Scientist: How does a small protein grip a surface where oily side chains lie among charges and exposed backbone? That is the problem at this site on the phage XkdN-like protein from Oceanobacillus.

The target sequence is: MTRPKISLMEAYMIETMRVNGITNEEIIAGVKAKDVSGWKQINEKFDFEQLIALAEKDLAAFEKVIHDGYAVKFVTVGGLERLLSLKFGKEDGKDYQKQQAGVIDLNLDEPALNELKQILSLNWKVEDGAEGISVLLKDQKDFS

The starting minibinder, of 86 residues, is: SLDLDNFEIKEFFEDEEHIFLAVKLLNDGVEFYYELDRKTREIVEAMIADENGELLATISKNDKKFKKERKIAEKLRDKVLKKIDQ

The two are predicted to dock like this:
Amino acid sequence: MTRPKISLMEAYMIETMRVNGITNEEIIAGVKAKDVSGWKQINEKFDFEQLIALAEKDLAAFEKVIHDGYAVKFVTVGGLERLLSLKFGKEDGKDYQKQQAGVIDLNLDEPALNELKQILSLNWKVEDGAEGISVLLKDQKDFS
Amino acid sequence: SLDLDNFEIKEFFEDEEHIFLAVKLLNDGVEFYYELDRKTREIVEAMIADENGELLATISKNDKKFKKERKIAEKLRDKVLKKIDQ
């Protein structure tokens, strides 16, 4: 069964809440109660009401996102870096090296790599080599 | 003020429902991330980040908080799409 797909912003919101100590149960309870006002102080720039809208469209899918995992519709290079930090605790220059088209020498164990592969959108190629993991954009259209 | 005429399309991806863009303003270092409706090209959501990756604004259909930033994002989207359509 494939994972529900969410936007990059929705992934940011969920993972930002998690790193601030909000549990999966609290996320679901707040969204079901349509009460997300307590989360605005975590990051005032996010529209947490968007999570209510996501759950209203398909509550069972939303609960799967939280409990079982999600995929992201489109992960930018900046989005990859942000998710590596928020969800996987990995930082540029410490746990991987930033490239123009992604990251190399990424230090992830097997469960984390499997999770990352399930999150990534189709525009990414993941290779597991002897010196580390690379996560690089597939071919891109040149607009220069 | 931002220089919307000096940009680089960093990333472009589309599927049957959406256009996805990452656009960098070269003179400002600010990046715009877009999810656009494939047919109407309306902004479904967008994010603006500074050169350090910190969010400056989020733009969604239901939030009126970033009205100025929405207008800026719409102007940049139009310039970017014009270049893509060439």

Colleague: Every structure and binding effect we discuss is computed, not measured. Substitutions are always in the binder, and each mutant is compared with the current lead, initially the starting design.

Scientist: Take F to L at position 20, D to Q at 63 and K to R at 83. F20 lies against target K73 and F74, D63 sits near the like-charged target D47, and K83 hydrogen-bonds to the backbone of target F143.

Colleague: That mutant ranks far lower, with no reliable bound arrangement. Losing the aromatic ring may outweigh any relief of charge repulsion, but the substitutions cannot be judged separately.

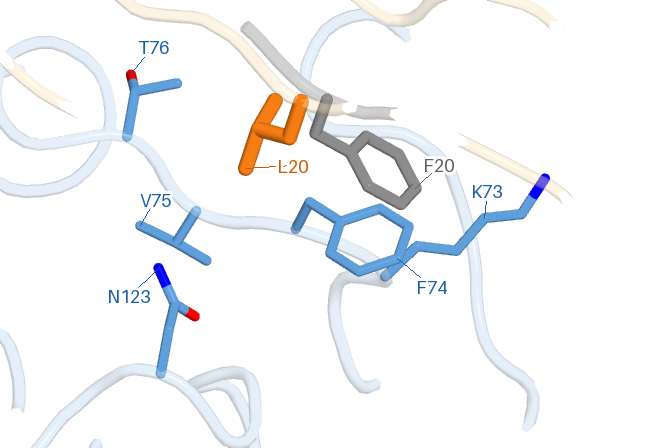
F to L at position 20 near target K73, F74 and T76, with the old side chain gray, the new one orange and target residues blue. The close-ups each come from a single predicted structure, whose polar contacts are dashed; the description keeps to bonds found in a majority of the models.

Scientist: What about E to F at position 11, A to Q at 57 and I to L at 84? E11 touches target F74, T76 and L137 and hydrogen-bonds to the target's V77 backbone. A57 grazes target K45, and I84 meets target F143.

Colleague: Binding is predicted to weaken sharply, and the binder's placement becomes uncertain. Phenylalanine cannot accept glutamate's hydrogen bond, which is one possible cause.

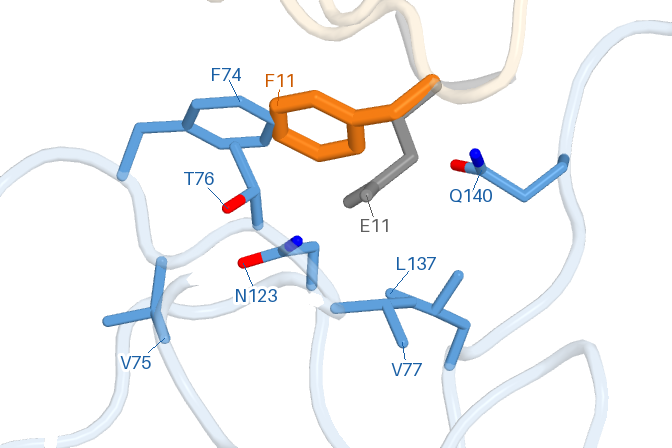
E to F at position 11, overlaid on the earlier pose, near target F74, T76, V77 and L137.

Scientist: Consider A to Y at position 49, S to T at 60 and I to V at 84. A49 has no steady partner, loop residue S60 hydrogen-bonds to target D47, and I84, in the helix, touches target F143.

Colleague: This ranks far higher and becomes the current lead. Y49 reaches target R82, T60 keeps the hydrogen bond while adding contact with target M9 and Q50, and V84 still meets target F143. Threonine's extra methyl plausibly adds packing without sacrificing the hydroxyl, though no single substitution can take the credit.

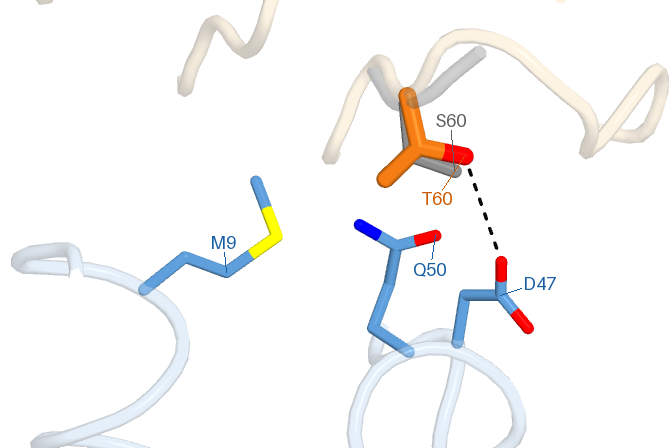
S to T at position 60, with target M9, D47 and Q50.

Scientist: And I to F at position 9, where the first strand rests against target F143?

Colleague: It is expected to hurt badly, and no dependable complex emerges. Pairing aromatic rings sounds attractive, but the larger side chain may not fit the space isoleucine occupies.

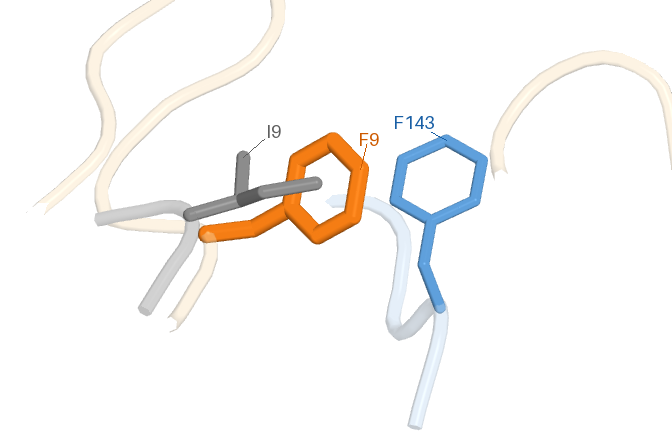
I to F at position 9, beside target F143.

Scientist: Suppose we change E to L at position 35, L to A at 55 and T to E at 58. E35 forms a salt bridge with target K73, and L55 touches target K45 and F46. T58 contacts target M9 and F46 and hydrogen-bonds to the target's K45 backbone.

Colleague: The mutant ranks much lower, without a trustworthy pose. It removes a charge pair, trims a hydrophobic side chain and puts a charge beside nonpolar groups. Any of these could be responsible.

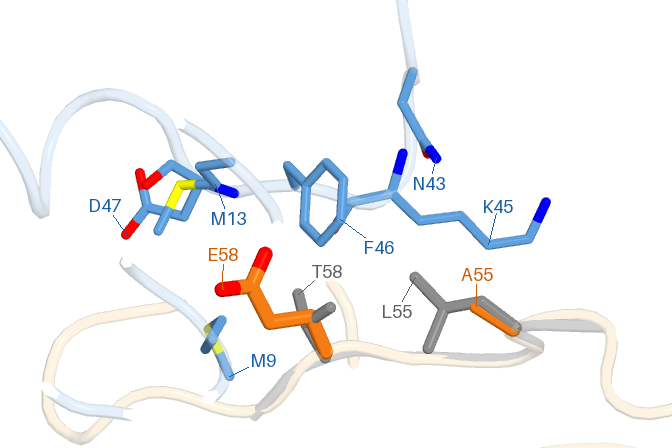
T to E at position 58 and L to A at 55, overlaid on the earlier pose, near target M9, K45 and F46.

Scientist: What does F to H at position 12 do? F12 lies against target K141 and F143, and its backbone hydrogen-bonds to target Q140.

Colleague: Predicted binding weakens greatly, leaving the new contacts uncertain. Histidine is aromatic but smaller and more polar, so this patch probably favors a hydrophobic ring.

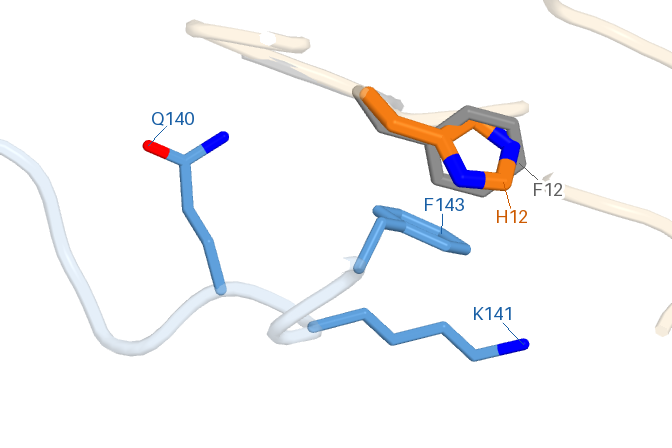
F to H at position 12, overlaid on the earlier pose, with target Q140, K141 and F143.

Scientist: How about F to M at position 20 with Y to R at 49? F20 covers target K73 and F74, while Y49 leans on target R82.

Colleague: The pair ranks lower. Both new side chains keep those partners, but R49 brings a positive charge beside target R82. Repulsion may contribute, as may exchanging a flat ring for flexible methionine.

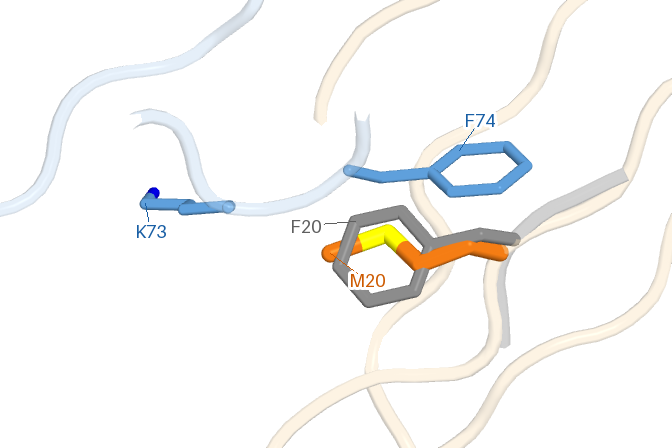
F to M at position 20, with target K73 and F74.

Scientist: Now take F to M at position 12, T to I at 60 and F to P at 66. F12 meets target K141 and F143, T60 hydrogen-bonds to target D47, and F66 touches target K45.

Colleague: Together they are expected to hurt severely, and the binder has no convincing placement. Lost rings, the missing hydroxyl and proline's constraint on the loop are all candidate explanations.

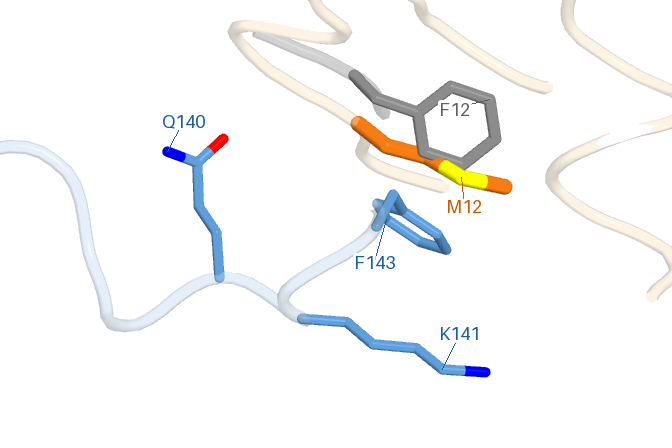
F to M at position 12, with target Q140, K141 and F143.

Scientist: What happens with F to Y at position 20, Y to A at 49 and L to F at 56? F20 contacts target K73 and F74, Y49 contacts target R82, and L56 only brushes target K45.

Colleague: The ranking is essentially unchanged, so the current lead stays. The pose shifts, with Y20 keeping the same partners, F56 resting on target K45 and A49 losing target R82. Either Y49 is dispensable or the other changes offset its loss.

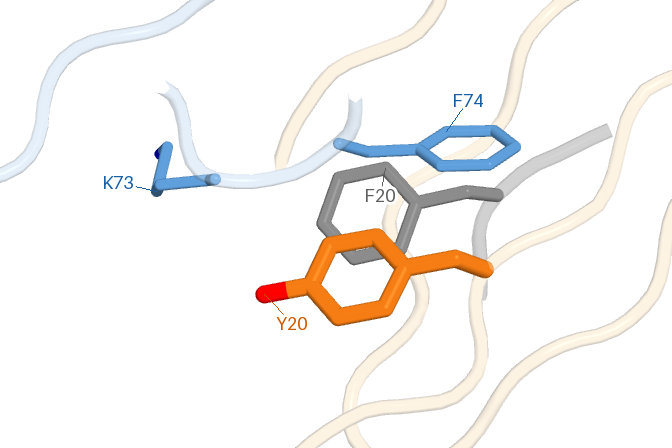
F to Y at position 20, with target K73 and F74.

Scientist: Consider S to N at position 1 and K to R at 65. S1 has no stable target contact, and loop residue K65 hydrogen-bonds to the backbone of target E44.

Colleague: These are predicted to strengthen binding, and both enter the current lead. N1 still has no steady partner, whereas R65 bonds to the backbone of target E44, K45 and F46. Arginine's broad guanidinium group can donate to several carbonyls at once, making it the likelier contributor.

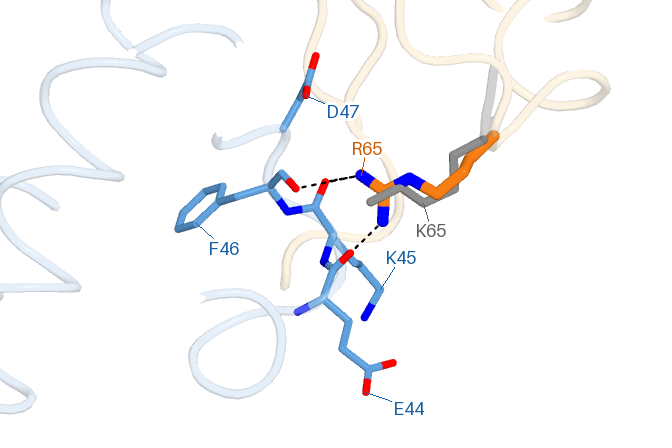
K to R at position 65, with target E44, K45, F46 and D47.

Scientist: And Y to E at position 33, where the third strand touches target L8 and T76?

Colleague: It ranks about level and is not kept. E33 hydrogen-bonds to target T76 and forms a salt bridge with target R82, but no longer touches target L8. The polar gains may merely repay the lost packing and the cost of stripping water from a charge.

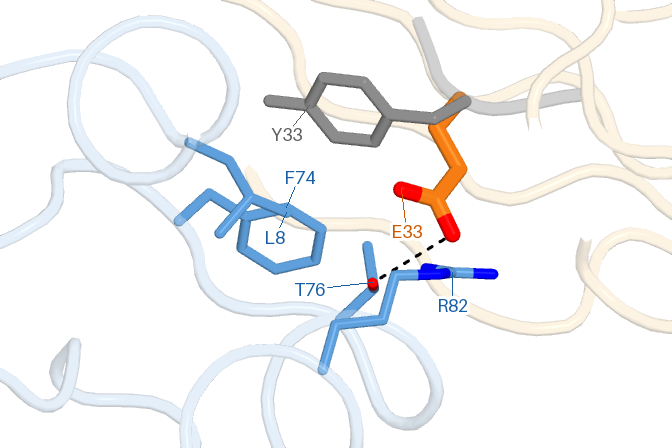
Y to E at position 33, with target L8, F74, T76 and R82.

Scientist: What of L to F at position 55 with R to A at 65? L55 sits against target K45 and F46, and R65 holds the target backbone from E44 to F46.

Colleague: A large loss of binding is predicted. F55 keeps its partners and adds target M9, but A65 makes no lasting contact. Losing arginine's hydrogen bonds seems a likely cause, although the bulkier F55 could also disturb the fit.

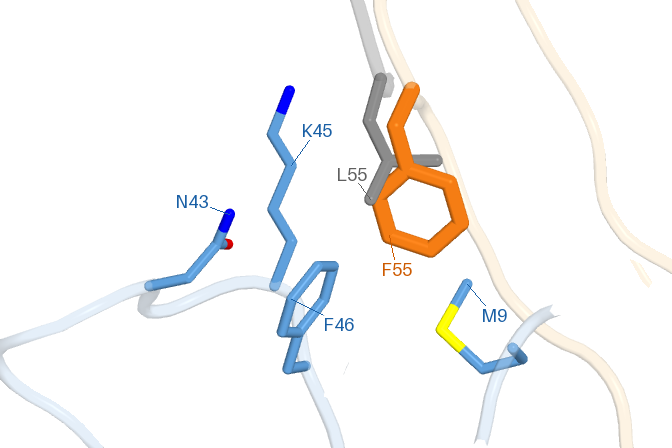
L to F at position 55, with target M9, N43, K45 and F46.

Scientist: Try E to Y at position 11. In the current lead, E11 nestles among target F74, T76, V77 and L137, hydrogen-bonded to the V77 backbone.

Colleague: That ranks far lower. Y11 touches target F74, N123 and L137 and hydrogen-bonds to target Q140, but the bond to target V77 is gone. The new contacts apparently cannot replace a carboxylate accepting a hydrogen bond from the backbone.

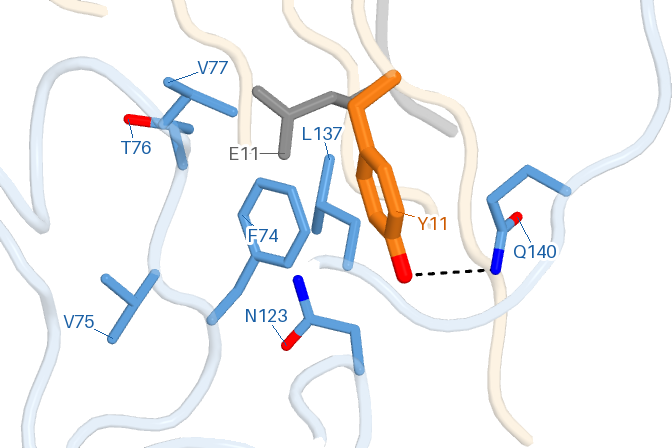
E to Y at position 11, near target F74, V77, N123, L137 and Q140.

Scientist: What if that same glutamate, with the same partners, changes from E to A at position 11?

Colleague: This too is expected to hurt greatly. A11 retains only target F74. Since both a large and a small replacement fare poorly, glutamate's reach and hydrogen bonding probably matter more than bulk alone.

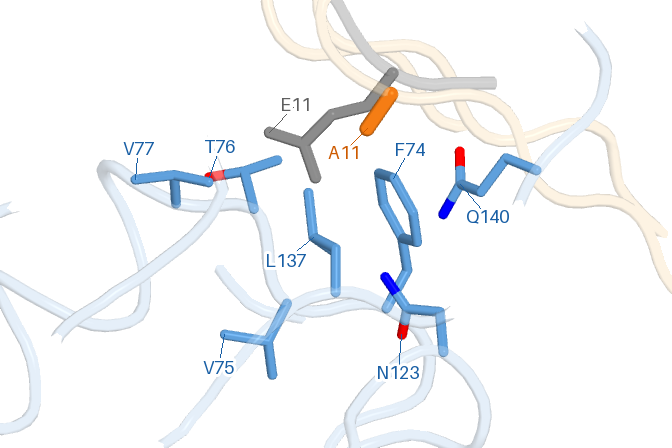
E to A at position 11, near target F74, T76, V77 and L137.

Scientist: Further along that strand, F13 touches target F74. How does F to G at position 13 fare?

Colleague: It ranks higher, and G13 joins the current lead. Glycine hardly reaches target F74 and no new contact appears, so the contacts do not explain the gain.

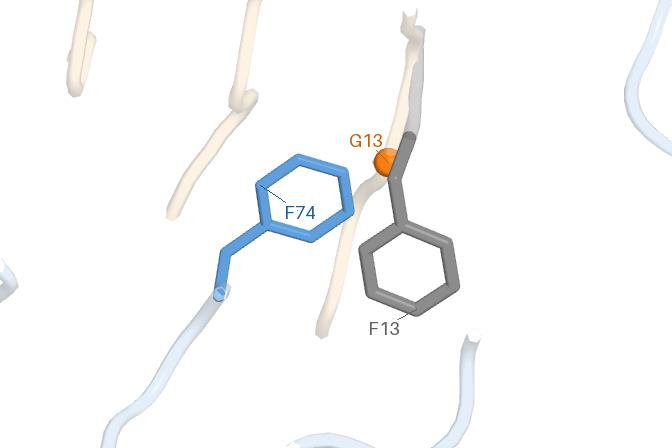
F to G at position 13, beside target F74.

Scientist: What about L to R at position 55? The leucine contacts target K45 and F46, and its backbone hydrogen-bonds to that K45.

Colleague: The substitution is predicted to weaken binding. R55 lies against target Y12 and F46 but approaches the positive target R82. An uncharged side chain probably suits this spot better.

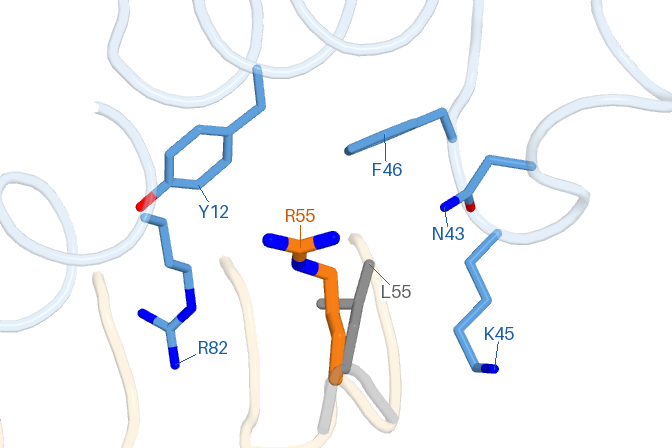
L to R at position 55, near target Y12, K45, F46 and R82.

Scientist: Take G to N at position 13 with F to G at 20. G13 skims target F74, while F20, on the second strand, covers target K73 and F74.

Colleague: This one ranks lower. N13 reaches target L137, but G20 makes only glancing contact, and binder E11 loses target F74 and L137. Removing the ring may unsettle neighboring packing, though the asparagine could share the blame.

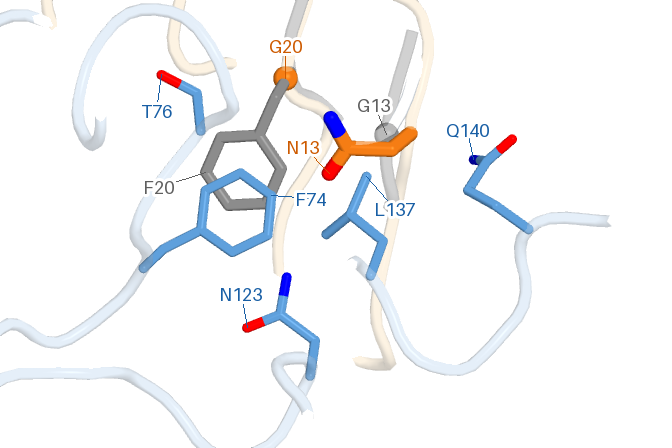
G to N at position 13 and F to G at 20, with the old binder overlaid on the new pose, near target F74, T76 and L137.

Scientist: And F to W at position 66, the loop residue resting on target K45?

Colleague: Expected binding stays about the same, and F66 is retained. W66 meets the same lysine, so the larger ring seems to find nothing extra to cover.

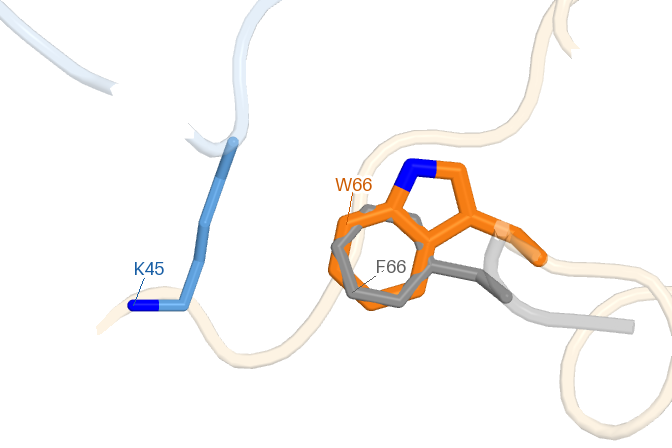
F to W at position 66, beside target K45.

Scientist: Consider E to V at position 11, E to Q at 45 and Y to L at 49. E11 bonds to the backbone of target V77, E45 bonds to target S7 and the backbone of target M9, and Y49 touches target R82.

Colleague: The mutant ranks far lower, and the binder sits differently. V11 now meets target S7, L49 meets target L122, and Q45 takes over the bond to target V77. The glutamates may help set the binder's orientation, although this mutant isolates neither.

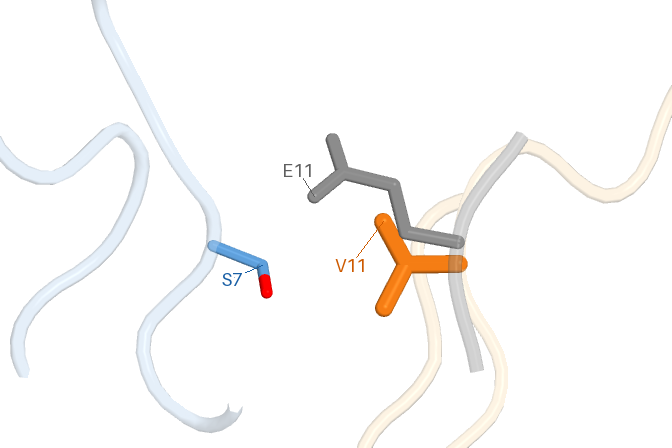
E to V at position 11, with the old binder overlaid on the new pose, near target S7.

Scientist: Which design comes out best overall?

Colleague: The current lead, which ranks far higher than the start and has a confidently predicted interface. It carries S to N at position 1, F to G at 13, A to Y at 49, S to T at 60, K to R at 65 and I to V at 84.

Its sequence is: NLDLDNFEIKEFGEDEEHIFLAVKLLNDGVEFYYELDRKTREIVEAMIYDENGELLATITKNDKRFKKERKIAEKLRDKVLKKVDQ

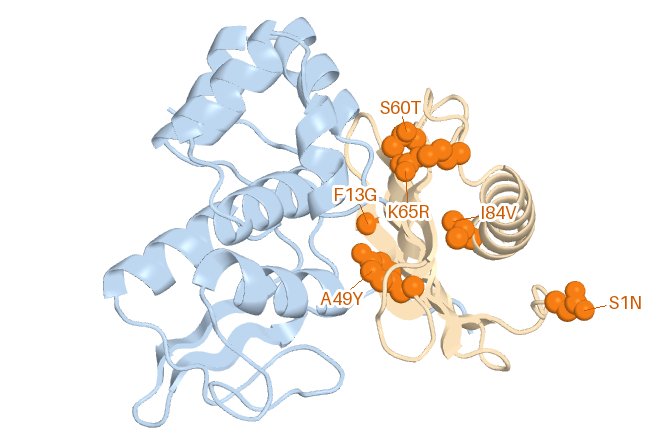
The final complex, with the target pale blue, the binder pale orange and side chains that differ from the start as orange spheres.

Scientist: So what does this target want from a binder?

Colleague: The predictions favor hydrogen bonds to its exposed backbone, supported by well-fitted hydrophobic groups. The clearest cases are glutamate at position 11 for target V77, and isoleucine at 9 and phenylalanine at 12 around target F143. Glycine is preferred to phenylalanine at 13, and leucine to arginine at 55.

Combined substitutions suggest, less firmly, arginine at 65 for the target backbone from E44 to F46, threonine at 60 for target D47, glutamate at 45 for target S7 and M9, and an aromatic ring at 20 against target K73 and F74. Positions 33 and 66 allow some variation.

The predictions argue against replacing binder E11, enlarging position 9, making position 12 more polar or placing positive charge near target R82.